# Stepwise mutation of an antibody Fv against a Streptomyces restriction endonuclease

The target was a restriction endonuclease from Streptomyces marincola, or possibly one domain of it: MVVDLFDVTGNRLIECKRSVTRQSIHAAVAQLLDHRRFLAPTPLLVVLVPGRPRDDLVNLCSSLMIEVVWPDEEGGFMSSFD

The starting binder was an antibody Fv: VH: QVQLQQSGPGLVKPSGTLSLTCAVSGASVSDYAIWSWVRQSPGRGLEWIGGIAALGYIFYSPSLKSRVTMSVDQPKNQFSLHLTSVTAADTAVYYCARTDPHSSYWGQGTLVTVSS VL: DIQLTQSPSSLSVSVGDRVTITCRASQAIYNYLAWYQQKPGKAPKLLLYAASKLQSGVPSRFSGSGSGTDFTLTISSLQPEDFATYYCQHLNLPWFFGGGTKVEIK

Computed backbone of the complex, before any changes:
Amino acid sequence: MVVDLFDVTGNRLIECKRSVTRQSIHAAVAQLLDHRRFLAPTPLLVVLVPGRPRDDLVNLCSSLMIEVVWPDEEGGFMSSFD
Amino acid sequence: QVQLQQSGPGLVKPSGTLSLTCAVSGASVSDYAIWSWVRQSPGRGLEWIGGIAALGYIFYSPSLKSRVTMSVDQPKNQFSLHLTSVTAADTAVYYCARTDPHSSYWGQGTLVTVSS
Amino acid sequence: DIQLTQSPSSLSVSVGDRVTITCRASQAIYNYLAWYQQKPGKAPKLLLYAASKLQSGVPSRFSGSGSGTDFTLTISSLQPEDFATYYCQHLNLPWFFGGGTKVEIK
């Protein structure tokens, strides 16, 4: 089950996926773009995944201004926008 | 190195259609990026018109949405702008651009004048 | 839609001055803001992204801050080549630019 999260402070819609497959990333993109239509003010879009997806999939997200976030090995997070 | 070269007429009659093309070299229009058009009226600020993104998504400025279309010609490695029902208020320098969160590449700019 | 209000609209300054330009978003945008520099007759040039990160080749006298609705571009010691117009842009689609700030010689 995919869990949608909303960060009120940052106005961020966050789609969480258990994997970094093309299917999971495409599903996250579609869900974020569909759900944002109903939110005001229009949120920033984030995909949270367990690890860095392939460069191709990161670029797909970036071309839609969707940030990809994954945990690092030290308890912090990495971002595709960094 | 990504380079963007603009072409299209610089003079358009009122009520006509403004049409511009941006030729891409050093990259493919199929690459995941946002392929945008931006305009700037003389002595005024920048206005984003719209952009073509991945998977066929296209985003338009709300103020221009009813009059603007954009398209990609993949064989020619080009993308285009069409703005209909133009008036003098559409006189501006038009830029094409490729952007992502960390970089931007811009065409040379084309002054388009709307005049009888 | 996210509106960006830049202030001031223009500045008259001298070489060596510290320059501060502000950009205010109509809603929280986290750090999803870019700054552009534009010289007359030229296309805009990306200066900073993610509110504070310098684009490659941009001098360290440029800095940015902000992470909500209020953002600042600072030039610590203005150089002759910094006379230009500066624009902020938010990074949530559809995009909007701020109105611009013209930095001109006193």

Binder residues are prefixed HC (heavy chain) or LC (light chain) and numbered sequentially along each chain; unprefixed residues belong to the target. The site comprised a helical face bearing L33, R36, L60, S63 and L64, together with neighbouring strands and loops, including P41 to L44, M65, E67 and F81.

All structures and effects on binding reported here were predicted computationally, not measured in a laboratory. Each step mutated the best design so far, termed the incumbent, and was compared with it.

## LC L93F

The LC L93F mutant was predicted to bind about as well as the incumbent, which was retained. In CDR-L3, leucine lay against L64 and M65 while its backbone hydrogen-bonded to R36. Phenylalanine, also nonpolar, reproduced these contacts.

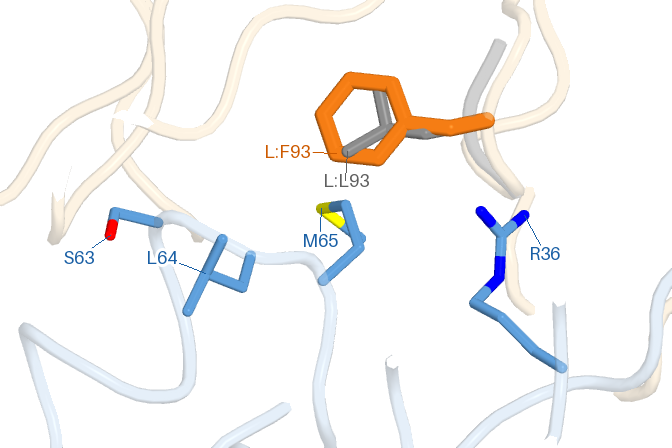
LC L93F near R36, L64 and M65, with the old side chain gray, the new one orange and target residues blue. Throughout, dashed lines are the polar contacts of just the one model drawn; the text follows the consensus of the predictions, so the two can differ.

## HC Y57V

The next mutation, HC Y57V, worsened predicted binding and was discarded. The CDR-H2 tyrosine spanned L33 and L64, whereas valine reached only L64, which also lost contact with HC A53 and LC L93. Valine was probably too short to cover this hydrophobic patch.

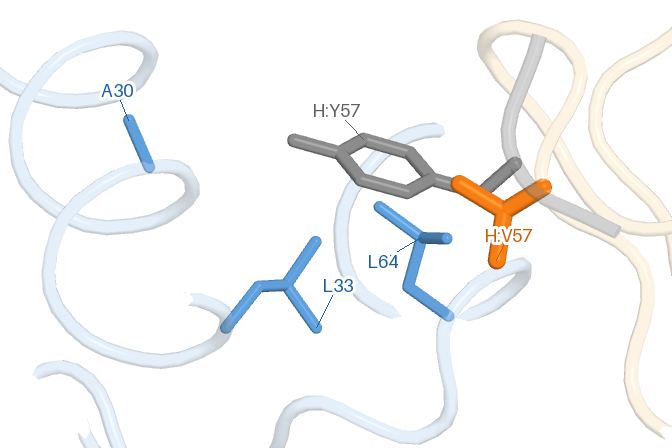
HC Y57V beside A30, L33 and L64.

## LC L93W

The LC L93W variant's modelled affinity decreased. Tryptophan rested against R36 but gave up the backbone hydrogen bond and the packing with L64 and M65, while LC Q27 lost its bond to the T42 backbone. The indole was presumably too bulky for leucine's place.

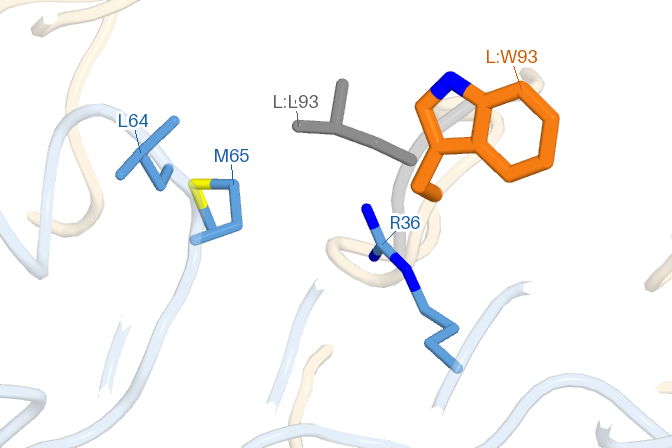
LC L93W with R36, L64 and M65.

## LC L93Y

Within the binder, LC L93Y lowered the expected affinity. Tyrosine only grazed R36 and T42, keeping none of leucine's interactions. HC P101 left M65, and backbone hydrogen bonds to F81 and T42 were lost. Since phenylalanine was tolerated, the added hydroxyl was the likely obstacle.

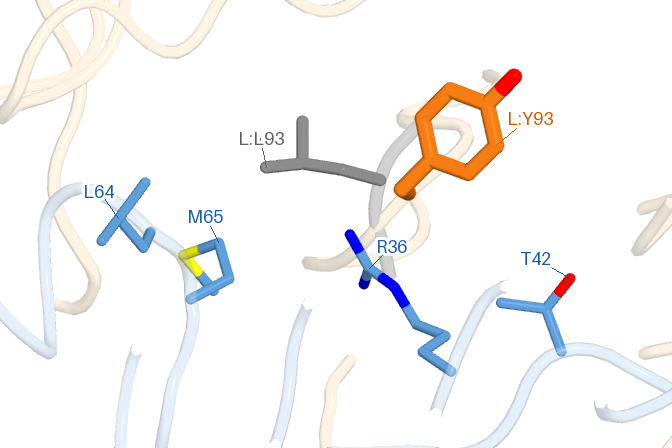
LC L93Y amid R36, T42, L64 and M65.

## HC L55F

The HC L55F mutant was expected to bind much as the incumbent did, and was not adopted. At this CDR-H2 position, phenylalanine kept leucine's contact with L60 and extended to H26 and V29. There was evidently room for a ring, but wider contact brought no clear benefit.

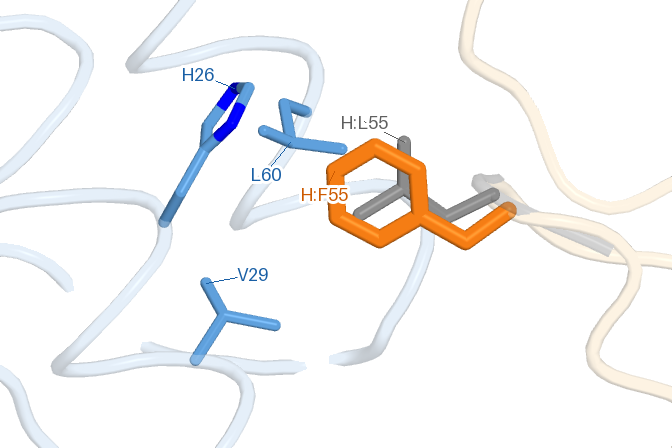
HC L55F facing H26, V29 and L60.

## LC L91I

LC L91I left predicted binding essentially unchanged, so the incumbent stood. Isoleucine preserved the CDR-L3 contact with M65 and added F81, while LC Q27 lost its hydrogen bond to the T42 backbone. Gain and loss may have cancelled.

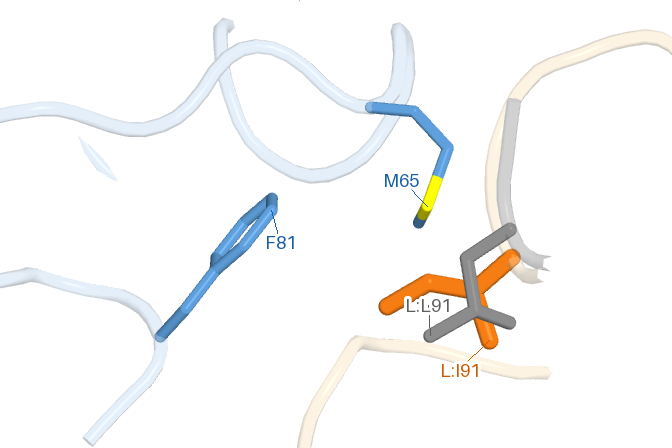
LC L91I next to M65 and F81.

## HC L55R

The HC L55R variant's computed affinity fell sharply. No reliable bound arrangement emerged, so its contacts could not be assessed. Arginine plausibly failed by bringing charge to the nonpolar surface around L60, which had accepted both leucine and phenylalanine.

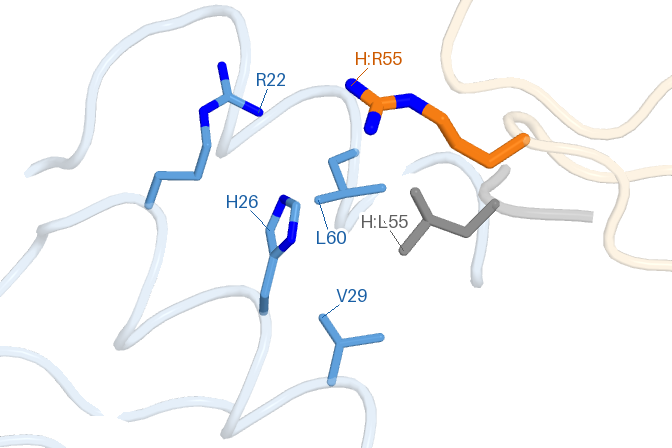
HC L55R overlaid on the incumbent's pose, near R22, H26, V29 and L60.

## HC I34Y

The HC I34Y change increased predicted affinity, and this variant became the incumbent. Like isoleucine, the CDR-H1 tyrosine contacted S63 and M65. Elsewhere HC A53 gained packing with S63 and HC H102 with D82, although HC P101 left M65. The ring may have filled this partly polar site better and resettled the neighbouring loops.

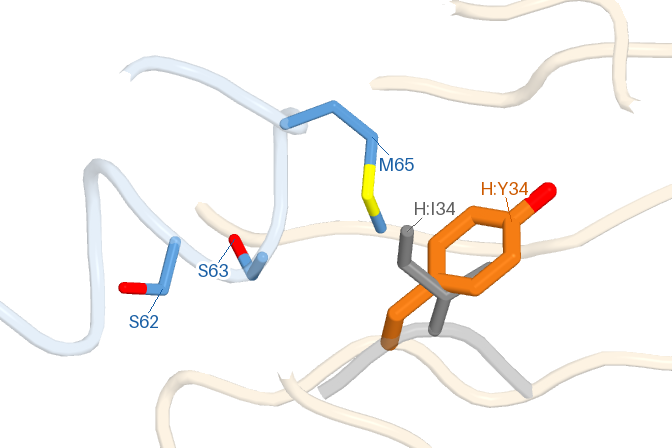
HC I34Y alongside S62, S63 and M65.

## HC A33T

The HC A33T mutant was modelled as binding on a par with the new incumbent and was set aside. Both alanine and threonine merely brushed S63, suggesting that this CDR-H1 side chain contributed little to the interface.

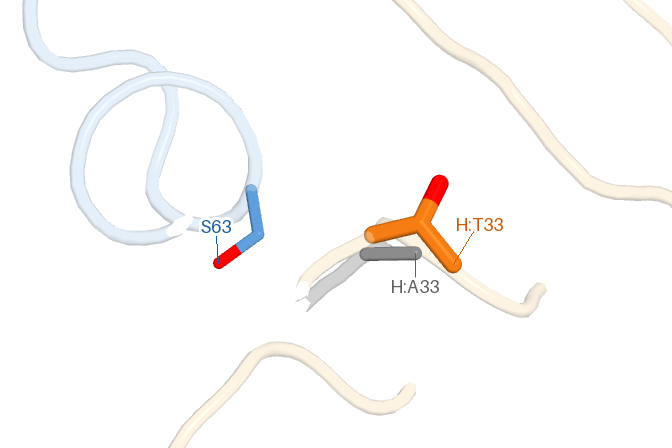
HC A33T close to S63.

## LC L93K

LC L93K greatly worsened predicted binding. Leucine had packed against M65 and bonded to R36 through its backbone, but the lysine variant could not be placed with confidence. A positive charge between nonpolar residues and the like-charged R36 was probably unfavorable.

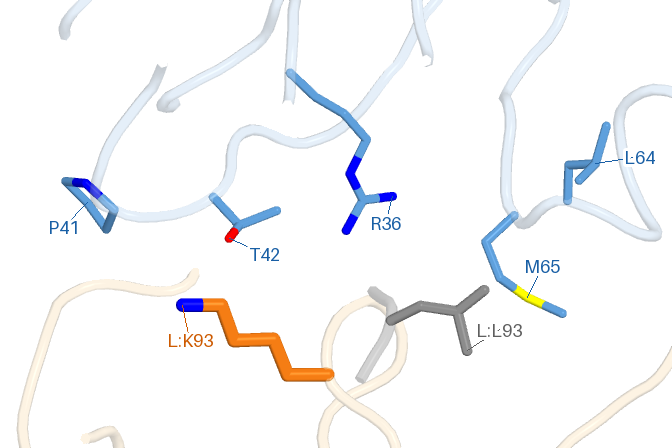
LC L93K overlaid on the incumbent's pose, among R36, P41, T42, L64 and M65.

## HC Y57D

The HC Y57D variant's expected affinity dropped steeply, and no dependable pose was obtained. Aspartate replaced the ring covering L33 and L64 with a short, charged group. The cost of burying a carboxylate could explain why it fared worse than valine had.

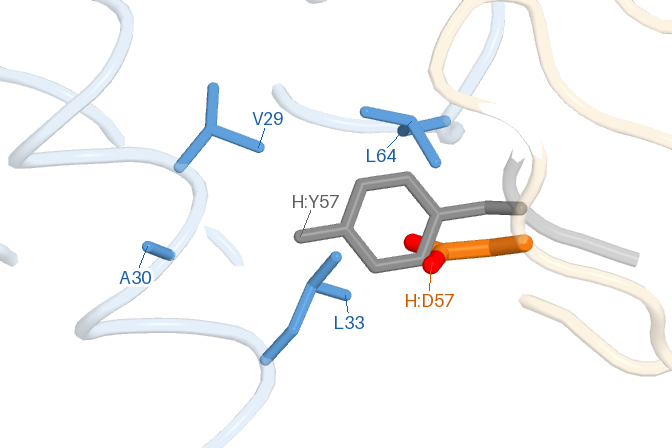
HC Y57D overlaid on the incumbent's pose, by V29, A30, L33 and L64.

## LC W95P

In CDR-L3, the LC W95P change raised modelled affinity and was carried forward. Tryptophan had packed against M65, which proline scarcely reached, and LC N92 lost its bond to the P43 backbone. However, LC Y30 gained a hydrogen bond to D7 and packing with G10 and L44. Local contacts did not explain the improvement; proline may have constrained the loop or allowed the light chain to sit differently.

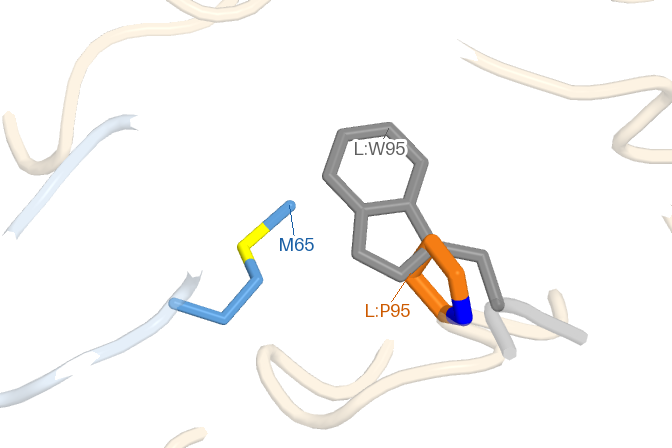
LC W95P adjacent to M65.

## HC Y34R

The HC Y34R mutant was predicted to bind less tightly than the incumbent, so tyrosine stayed. Arginine kept the M65 contact but lost S63, although LC N92 regained its bond to P43. A flexible, charged side chain apparently suited this uncharged surface less well than the ring.

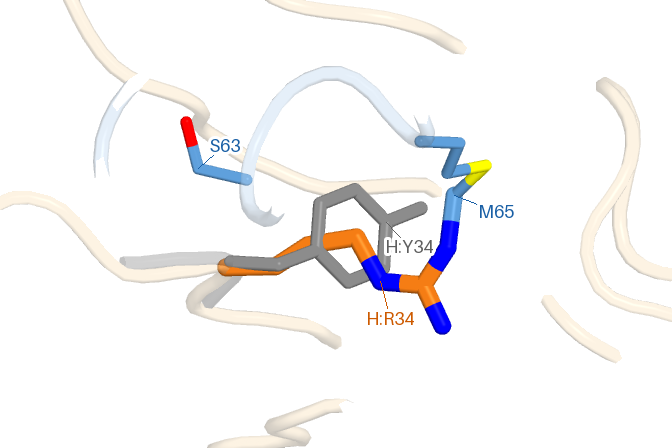
HC Y34R with S63 and M65.

## LC Y32R

LC Y32R greatly improved predicted binding and yielded a new incumbent. The CDR-L1 tyrosine had packed against L44, E67 and F81 and hydrogen-bonded to E67. Arginine retained the L44 and F81 packing, formed a salt bridge with E67 and bonded to the backbones of L45 and M65.

Elsewhere, LC D1 gained hydrogen bonds to T42, and LC Y30 switched its bond from D7 to R12. Arginine probably succeeded because its aliphatic stem maintained the packing while its guanidinium group found both an opposite charge and backbone carbonyls.

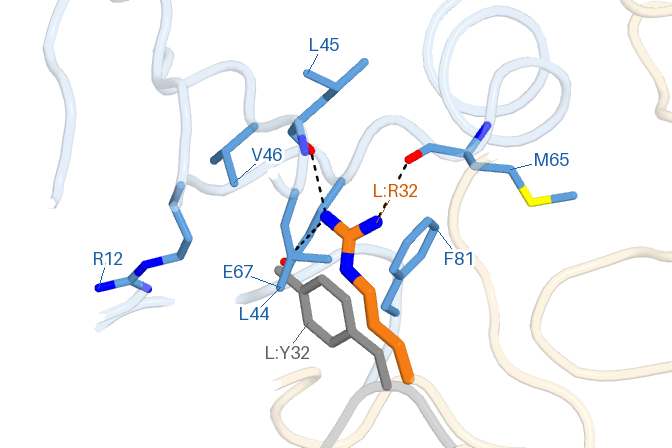
LC Y32R surrounded by L44, L45, M65, E67 and F81.

## LC A28T

The LC A28T variant's computed affinity was roughly maintained, and alanine was kept. Alanine in CDR-L1 only skimmed G10 and L44; threonine packed against G10, and LC Y30 recovered its bond to D7. These peripheral additions seemed to matter little.

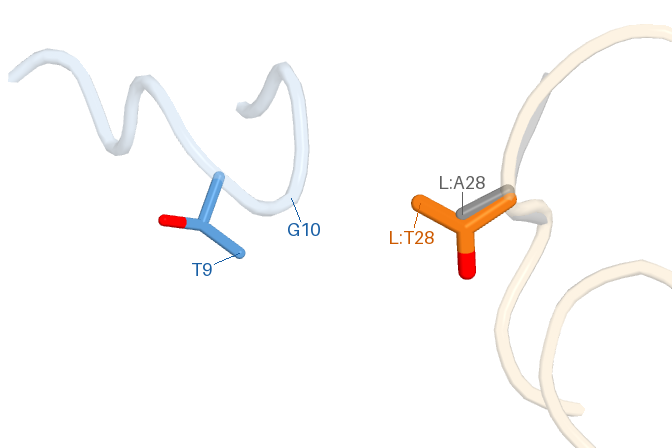
LC A28T near T9 and G10.

## HC A54F

In CDR-H2, HC A54F decreased predicted affinity and was rejected. Phenylalanine still contacted L60, but alanine's backbone hydrogen bond to S63 disappeared, and HC L55 lost H26 and L60. LC D1 also lost a bond to T42, while LC Y30 gained one to D7. The ring likely pushed CDR-H2 away from the helix.

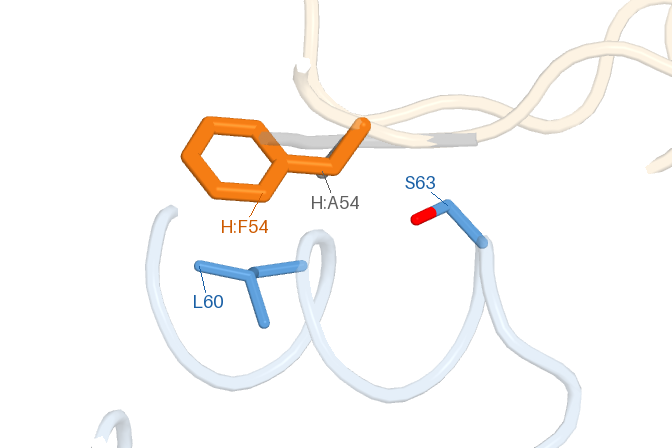
HC A54F against L60 and S63.

## HC A53G

The HC A53G mutant was expected to bind comparably to the incumbent and did not replace it. Removing the methyl group left only marginal contact with S63 and L64; LC L93 also left L64, and LC D1 lost its backbone bond to T42. These interactions appeared dispensable here.

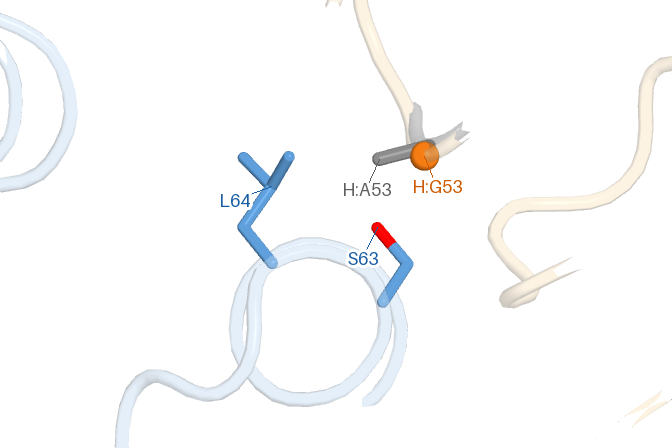
HC A53G beside S63 and L64.

## The final design

The best design combined HC I34Y, LC W95P and LC Y32R: VH: QVQLQQSGPGLVKPSGTLSLTCAVSGASVSDYAYWSWVRQSPGRGLEWIGGIAALGYIFYSPSLKSRVTMSVDQPKNQFSLHLTSVTAADTAVYYCARTDPHSSYWGQGTLVTVSS VL: DIQLTQSPSSLSVSVGDRVTITCRASQAIYNRLAWYQQKPGKAPKLLLYAASKLQSGVPSRFSGSGSGTDFTLTISSLQPEDFATYYCQHLNLPPFFGGGTKVEIK

It was predicted to bind far better than the starting Fv, with a confidently modelled interface. In this complex, LC P95 did pack against M65.

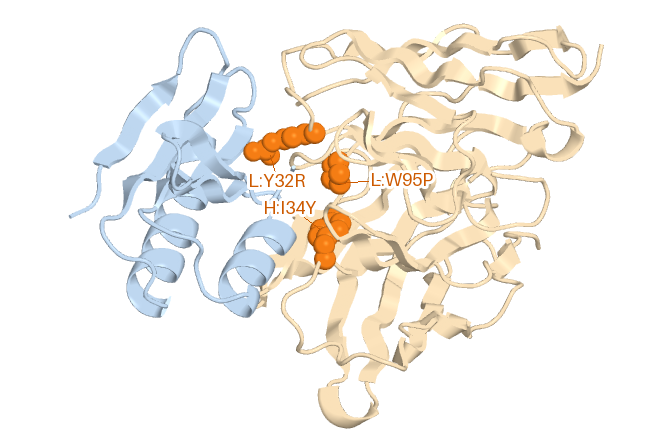
The whole final complex, with the target pale blue, the binder pale orange and side chains that differ from the start as orange spheres.

## What the target wants from a binder

The predictions favored nonpolar or aromatic cover for the patch formed by L33, L60, L64 and M65: tyrosine at HC 34 and HC 57, and leucine or phenylalanine at HC 55 and LC 93. They preferred a small alanine at HC 54, where the backbone approached S63, and proline over tryptophan at LC 95. The largest predicted gain came from arginine at LC 32, paired with E67 and the nearby backbone. HC Y32, HC F59, HC P101, HC H102, LC Y30 and LC N92 also supported the interface, but were never varied.

The predictions disfavored charge on the hydrophobic patch, as seen with arginine at HC 34 or HC 55, aspartate at HC 57 and lysine at LC 93. They also argued against shortening HC 57, placing a ring at HC 54, or using tyrosine or tryptophan at LC 93. Conservative changes at HC 33, HC 53, LC 28 and LC 91 made little predicted difference, even when they added contacts.